# Redesigning a nanobody against a carrier domain-containing protein

The target was a carrier domain-containing protein from the Terrabacteria group, and the binder was a nanobody. Each is numbered sequentially along the chain shown.

Target: MQKFLETMADIFEVDVEDLDMSVPFRDVEAYDFDSLKGFAIICAFEEEYGKEVSVDTFLECKTLADLYALTGLEG
Starting nanobody: QVQLVESGGGLVQAGDSLTLSCAASGRTGGIRRMGWFRQHPGKEREFVASIHSTRDWTYYADSVKGRFTISRDDVKNMVYLQMNSLKPEDTAVYYCAALEVVRGGGYLRVTAYWGQGTQVTVSS

The structures and the verdicts on binding below were all computed; no affinity was measured.

## CDR3 over F39, C43 and E48

The first mutant was V101M/Y107G/V110T/T111H, all in CDR3. In summary, it was a predicted setback. In the starting design, V101 packed against target E47, Y107 against E6 and D10, and V110 against A40, while T111 had no steady contact. The model could not place the new side chains reliably, so their contacts can't be read. One likely factor is that glycine at 107 has no side chain to replace the tyrosine's contacts. The starting design remained the current lead.

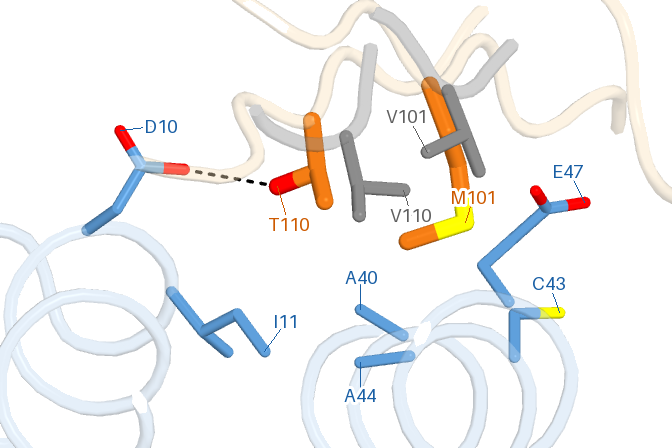
Close-up of V101M and V110T near target residues D10, A40, A44 and E47, with the old side chains gray, the new ones orange and the target blue. The close-ups each come from a single predicted structure, whose polar contacts are dashed; only those that persist from model to model count as bonds in the text.

The next mutant was L99W/R103Y. With these edits made, binding was predicted to be better. L99 had packed on F39 and C43; W99 covered L36, F39, A40 and C43, and its side chain hydrogen-bonded to the backbone of L36. R103 gave up a salt bridge with E48, leaving Y103 only grazing that residue. The tryptophan's broader nonpolar contact probably made up for the lost charge pair, though the edits were not tested apart. Both were carried forward.

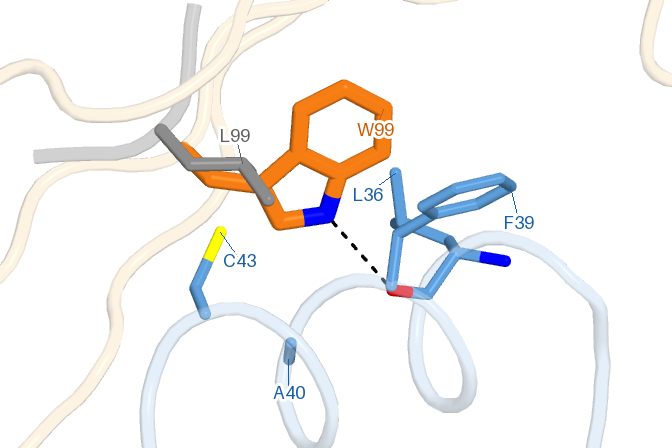
Close-up of L99W beside target residues L36, F39, A40 and C43.

## CDR1, CDR2 and CDR3 around F39

Next came R33H/Y59F/Y107D/L108S. Relative to the current lead, affinity was predicted to decrease sharply. In the lead, R33 packed on F39 and C43 and formed a salt bridge with E46, Y59 packed on F39, S54 and V55, and Y107 touched K3, E6, T7 and D10. L108 packed on A44, E47 and E48, and its backbone hydrogen-bonded to T7. None of the replacements had a trustworthy modelled position. D107 may have hurt by bringing negative charge towards E6 and D10. The lead stood.

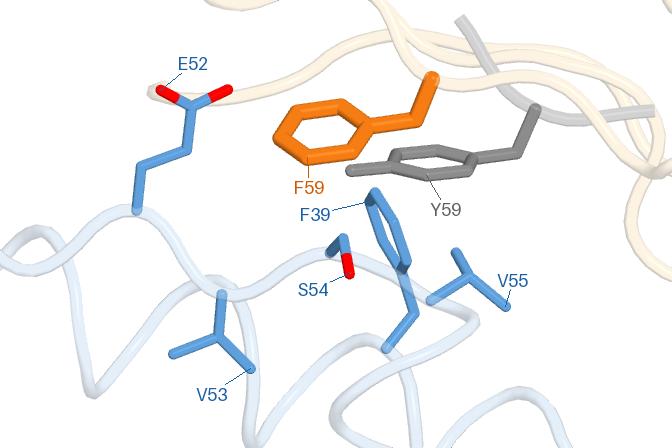
Close-up of Y59F near target residues F39, V53, S54 and V55.

The mutant after that was R33K/Y59M/W99V/V110F. Carrying these edits, the binder was predicted to attach far more firmly. K33 kept the salt bridge with E46 and the packing on F39 and C43. M59 shifted from F39 and V55 to I42 and V53, still touching S54. V99 was smaller than W99 and lost L36, but kept F39, A40 and C43. The widest change was at 110: valine had touched A40 and A44, whereas F110 packed on T7, I11, C43, A44, E47 and E48, with its backbone hydrogen-bonded to D10. That larger aromatic surface is a plausible contributor, but the four edits can't be separated. All four joined the current lead.

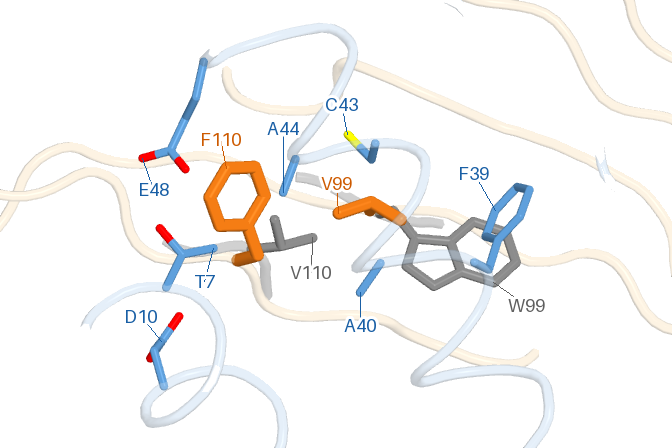
Close-up of W99V and V110F near target residues T7, D10, F39, C43 and A44.

## CDR1 and CDR3 from L36 to E48

The pair A98S/L108F followed. For this mutant, predicted binding deteriorated. The modelled contacts hardly moved: residue 98 grazed F39 before and after, and residue 108 packed on E48 as either leucine or phenylalanine. The contacts therefore don't explain the loss, and neither edit can be singled out. The current lead was unchanged.

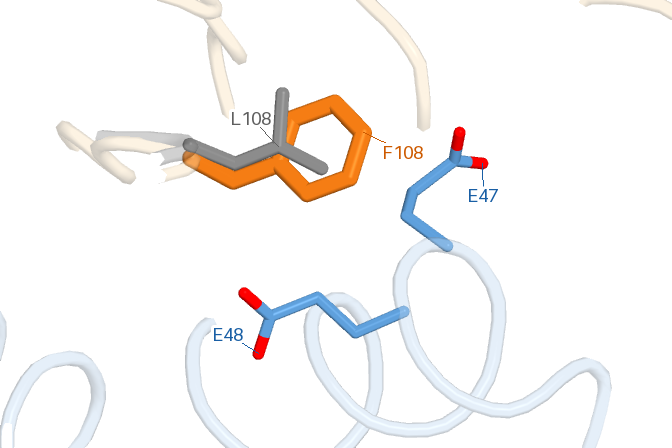
Close-up of L108F beside target residues E47 and E48.

M34L/V101W was tried next. In summary, it was a large predicted setback. M34 had lightly touched F39, and L34 had no steady contact. W101 packed on C43 and E47, where V101 had only brushed them. Elsewhere, however, R32 lost both its packing and its salt bridge with E47, and K33 stopped packing on E46. The bulky tryptophan may have disturbed these neighbors, so its own extra contact brought no predicted benefit. Neither edit was kept.

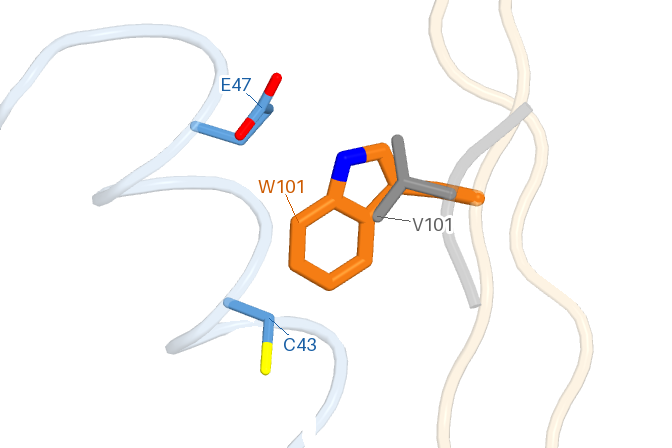
Close-up of V101W beside target residues C43 and E47.

A97M/Y113F then changed two residues near the ends of CDR3. With these edits made, binding was predicted to be much poorer. A97 had packed on F39, and Y113 had lightly touched L36; the model placed neither replacement with confidence. Methionine is much larger than alanine, and position 97 may lack room for it. The current lead stayed in place.

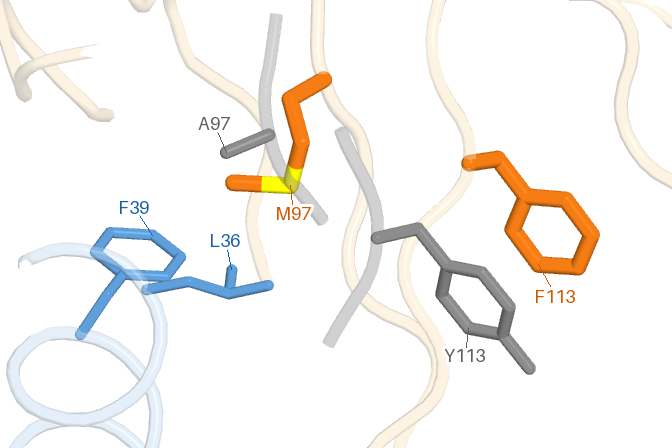
Close-up of A97M and Y113F near target residues L36 and F39.

## CDR2 and CDR3 near E46 and E47

The mutant H52N/V102R came next. Relative to the current lead, affinity was predicted to increase. H52 had packed on E46 and hydrogen-bonded to E47; N52 kept both contacts and added a hydrogen bond to E46. T54 gained a hydrogen bond to E47, and R55 gained one to the backbone of E46. In exchange, R32 and R109 lost salt bridges with E47 and D10. Residue 102 had no steady target contact in either form. The small polar asparagine probably suits this acidic pair, but the contribution of R102 is unknown. Both edits were carried forward.

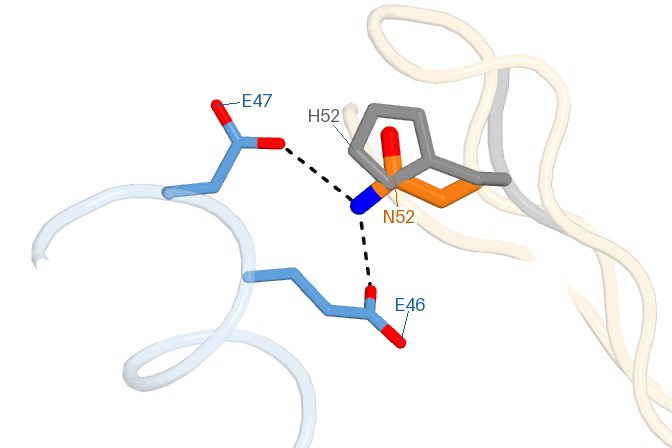
Close-up of H52N beside target residues E46 and E47.

T54N/F110L was the following mutant. Carrying it, the binder was predicted to attach less firmly. N54 lost T54's hydrogen bond to E47. L110 kept its backbone hydrogen bond to D10 and its packing on I11, C43 and A44, but gave up T7, E47 and E48. Leucine is smaller than phenylalanine, which may account for part of the loss. The current lead was retained.

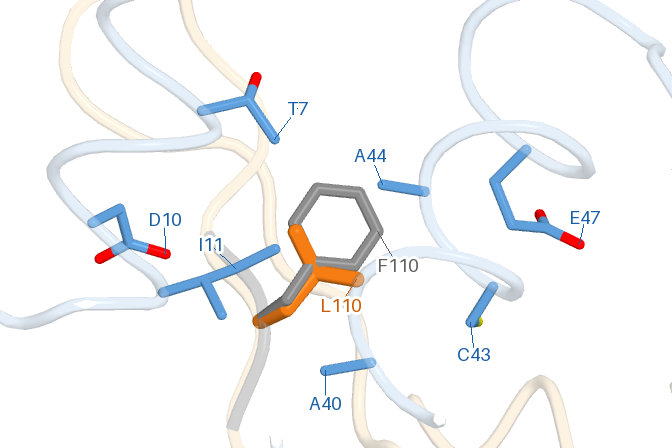
Close-up of F110L near target residues T7, D10, I11, C43, A44 and E47.

Next was S50Y/V99L. For this mutant, predicted binding deteriorated badly. Y50 did more than S50, adding C43 and a hydrogen bond to E46 to the existing packing on F39, and L99 touched the same F39, A40 and C43 as V99. Around them, though, K33 turned from F39 and E46 to E47, and R32 lost its packing on E47. The added bulk may have cost more nearby than it gained. The lead was unchanged.

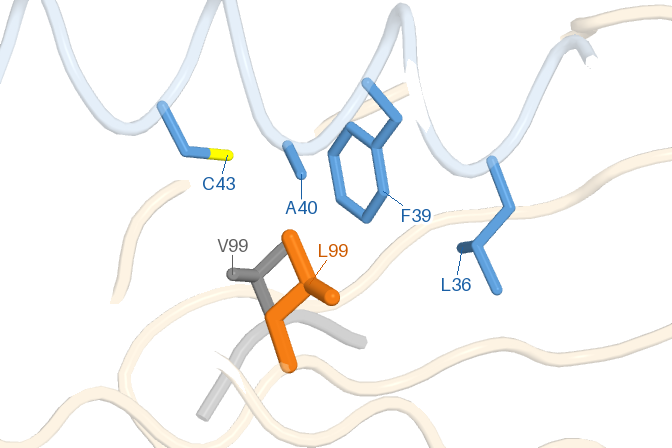
Close-up of V99L near target residues L36, F39, A40 and C43.

S50K/L108R introduced two positive charges. In summary, it was a large predicted setback. K50 kept its packing on F39 and formed a salt bridge with E46; R108 formed one with E48 and hydrogen-bonded to the backbone of E47. But R108 also lay near K3, a like charge. Meanwhile, K33 and N52 lost their packing on E46, and N52 lost its hydrogen bond to E47. New charge pairs apparently did not repay that disruption. Neither edit entered the lead.

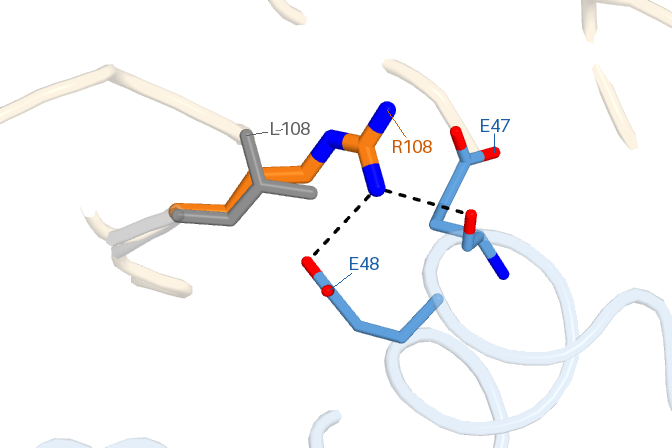
Close-up of L108R beside target residues E47 and E48.

R32F/R109D removed two positive charges. With these edits made, binding was predicted to be much poorer. F32 packed on C43, E46 and E47, more than R32's contact with E47 alone. At 109, arginine had packed on D10, while D109 placed a like charge close to it. That repulsion is a likely contributor, alongside the loss of N52's hydrogen bond to E47. The current lead held.

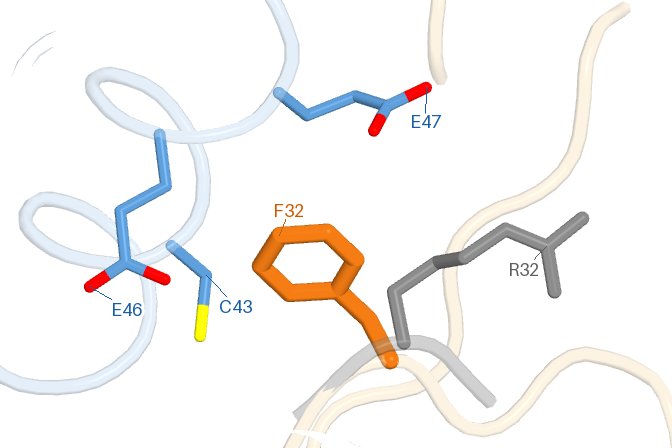
Close-up of R32F near target residues C43, E46 and E47.

## Either side of F39

The next mutant was M59I/A97T. Relative to the current lead, affinity was predicted to decrease. M59 had packed on I42; I59 only skimmed E46, E52 and V53. Residue 97 packed on F39 as either alanine or threonine. The lost nonpolar contact with I42 may matter, though threonine's extra size and polarity could also have contributed. Neither edit was carried forward.

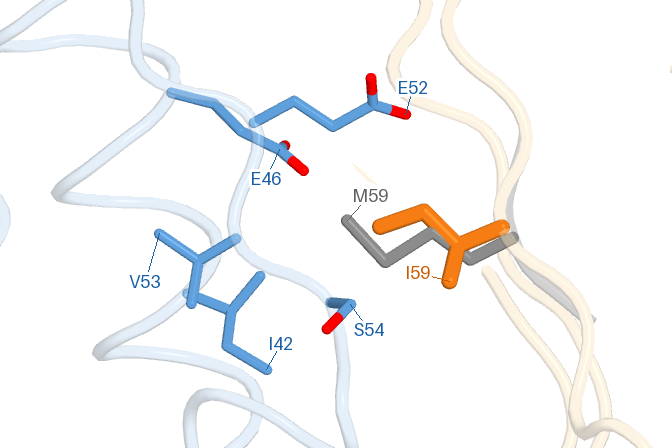
Close-up of M59I near target residues I42, E46, E52 and V53.

G35F/R109T followed. Carrying it, the binder was predicted to attach far less firmly. G35 had just touched F39, and R109 had packed on D10; neither new residue had a dependable pose. Phenylalanine is far bulkier than glycine, and threonine lacks arginine's positive charge, so either change could plausibly hurt. The lead remained as before.

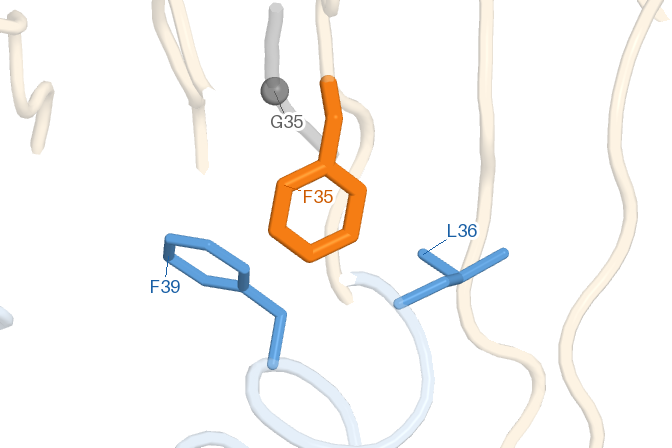
Close-up of G35F near target residues L36 and F39.

Four edits then came together: T54Y/W57H/Y107T/R109H. For this mutant, predicted binding deteriorated. Y54 lost the hydrogen bond to E47. W57 had packed on E46, G50, K51 and E52, but H57 kept only E52, with a hydrogen bond. T107 merely grazed E6 and E48, where Y107 had packed on K3 and E6. H109 still packed on D10 and hydrogen-bonded to it. The smaller side chains at 57 and 107 probably left less surface covered. The current lead was kept.

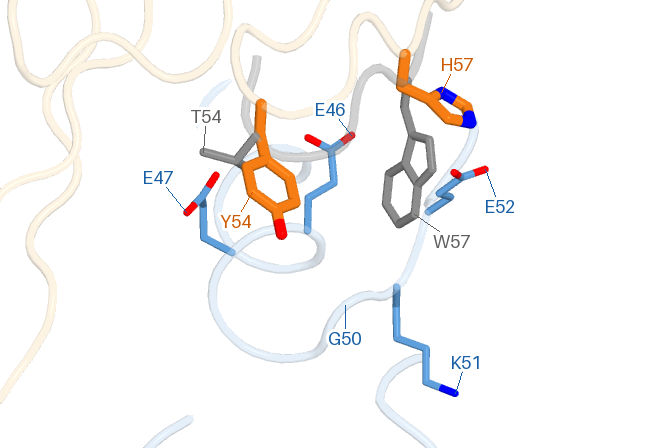
Close-up of T54Y and W57H near target residues E46, E47, G50, K51 and E52.

## CDR1 at E46 and E47

K33L/Y107I was the next mutant. In summary, it was a neutral change by prediction. L33 kept the packing on F39 and C43 but lost the salt bridge with E46. I107 still packed on E6, without K3. CDR2 hydrogen bonds from N52, T54 and R55 disappeared, while R109 formed a salt bridge with D10 and W57 and M59 gained nonpolar contacts. These gains may have offset the losses. With no predicted advantage, the pair was not adopted.

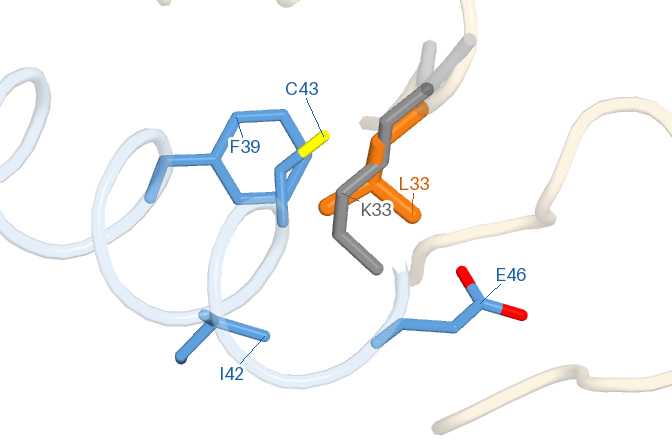
Close-up of K33L near target residues F39, I42, C43 and E46.

R32Y/N52V followed. With these edits made, binding was predicted to be much poorer. Y32 gained packing on C43 and E46 and a hydrogen bond to E46, while keeping E47. V52, however, only skimmed E46, losing N52's hydrogen bonds to E46 and E47. Valine's side chain can't hydrogen-bond to these acids, a likely part of the drop. The current lead stayed put.

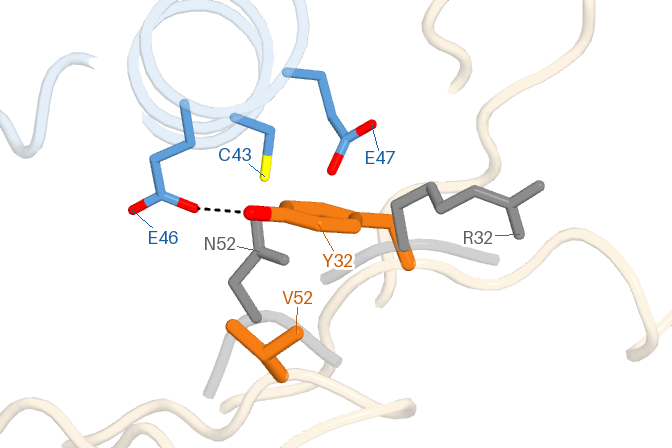
Close-up of R32Y and N52V near target residues C43, E46 and E47.

R32H/F110L came next. Relative to the current lead, affinity was predicted to decrease. H32 packed on E47 and hydrogen-bonded to it. L110 again kept I11, C43, A44 and the backbone hydrogen bond to D10, but lost T7, E47 and E48. The smaller side chain at 110 is again a reasonable suspect, though histidine's weaker positive charge may also count. Neither edit was kept.

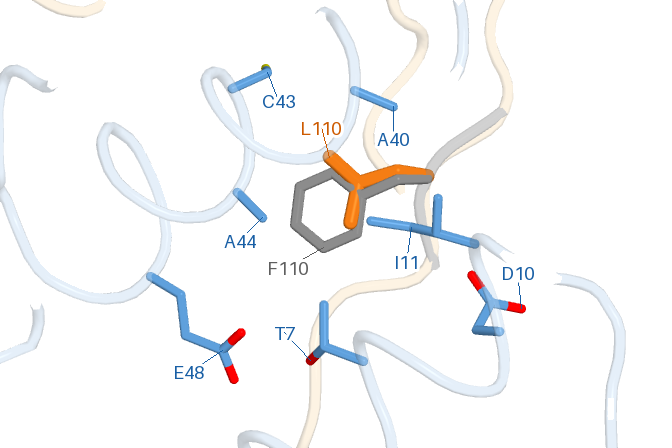
Close-up of F110L near target residues T7, D10, I11, C43, A44 and E48.

The last mutant was K33R/T54I. Carrying it, the binder was predicted to attach less firmly. R33 reproduced K33's packing on F39, C43 and E46 and its salt bridge with E46. I54 lost the hydrogen bond to E47, and N52 lost its own bond there, although R32 gained a salt bridge with E47. The nonpolar isoleucine offers no side-chain hydrogen bond, which may explain part of the decline. The lead was not replaced.

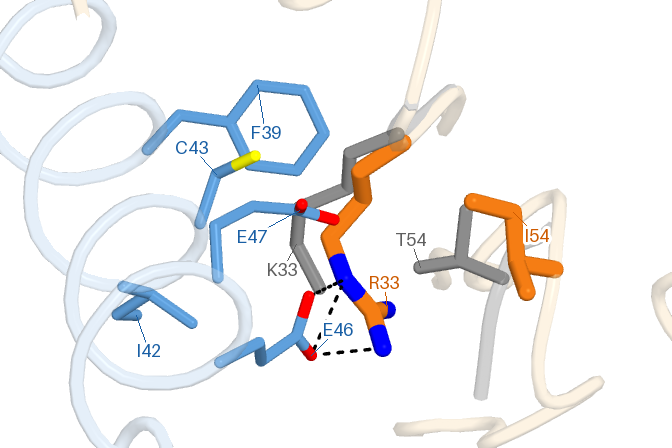
Close-up of K33R and T54I near target residues F39, C43, E46 and E47.

## The final interface

The best design overall was the H52N/V102R mutant, which also carried R33K, Y59M, L99V, R103Y and V110F relative to the start. Its binding was predicted to be far better than the starting nanobody's.

Final nanobody: QVQLVESGGGLVQAGDSLTLSCAASGRTGGIRKMGWFRQHPGKEREFVASINSTRDWTMYADSVKGRFTISRDDVKNMVYLQMNSLKPEDTAVYYCAAVEVRYGGGYLRFTAYWGQGTQVTVSS

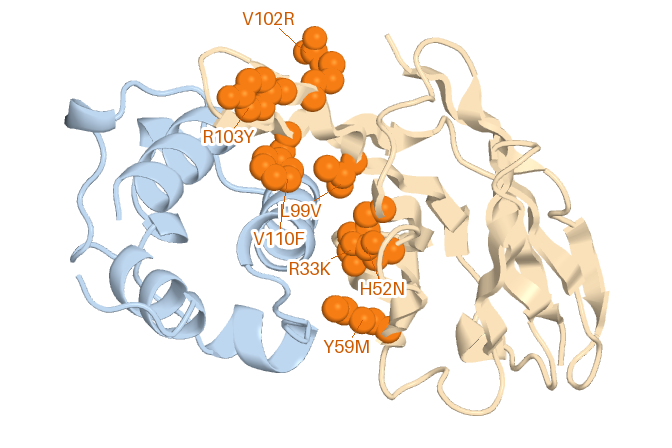
The whole final complex, with the target pale blue, the binder pale orange and the side chains that differ from the start shown as orange spheres.

## What this target wants from a binder

The predictions favor a nonpolar center ringed by polar and positively charged side chains. At 110, a large aromatic reaching across I11, C43 and A44 looks best: both mutants with leucine there were predicted to be worse, though each carried a second edit. Position 99 needs a nonpolar side chain against F39, A40 and C43, but its best size seems to depend on its neighbors. At 59, methionine against I42 is favored over isoleucine, with the same caution about paired edits.

Around E46 and E47, the predictions favor N52 and T54, which can hydrogen-bond to these acids. Every replacement of T54 lost its bond to E47 and came with a predicted decline, always in company. R32 and R109 suit the acidic surface at E47 and D10, and every mutant replacing either was predicted to be worse. The charge at 33 seems less critical, since K33L/Y107I came out level.

Small residues are favored at 35, 50 and 97, where every larger replacement fell in a losing mutant. Acidic side chains near E6 and D10 are best avoided. Above all, a new contact is not enough: W101, Y50, K50 and R108 all gained some, yet their mutants were predicted to bind much less well.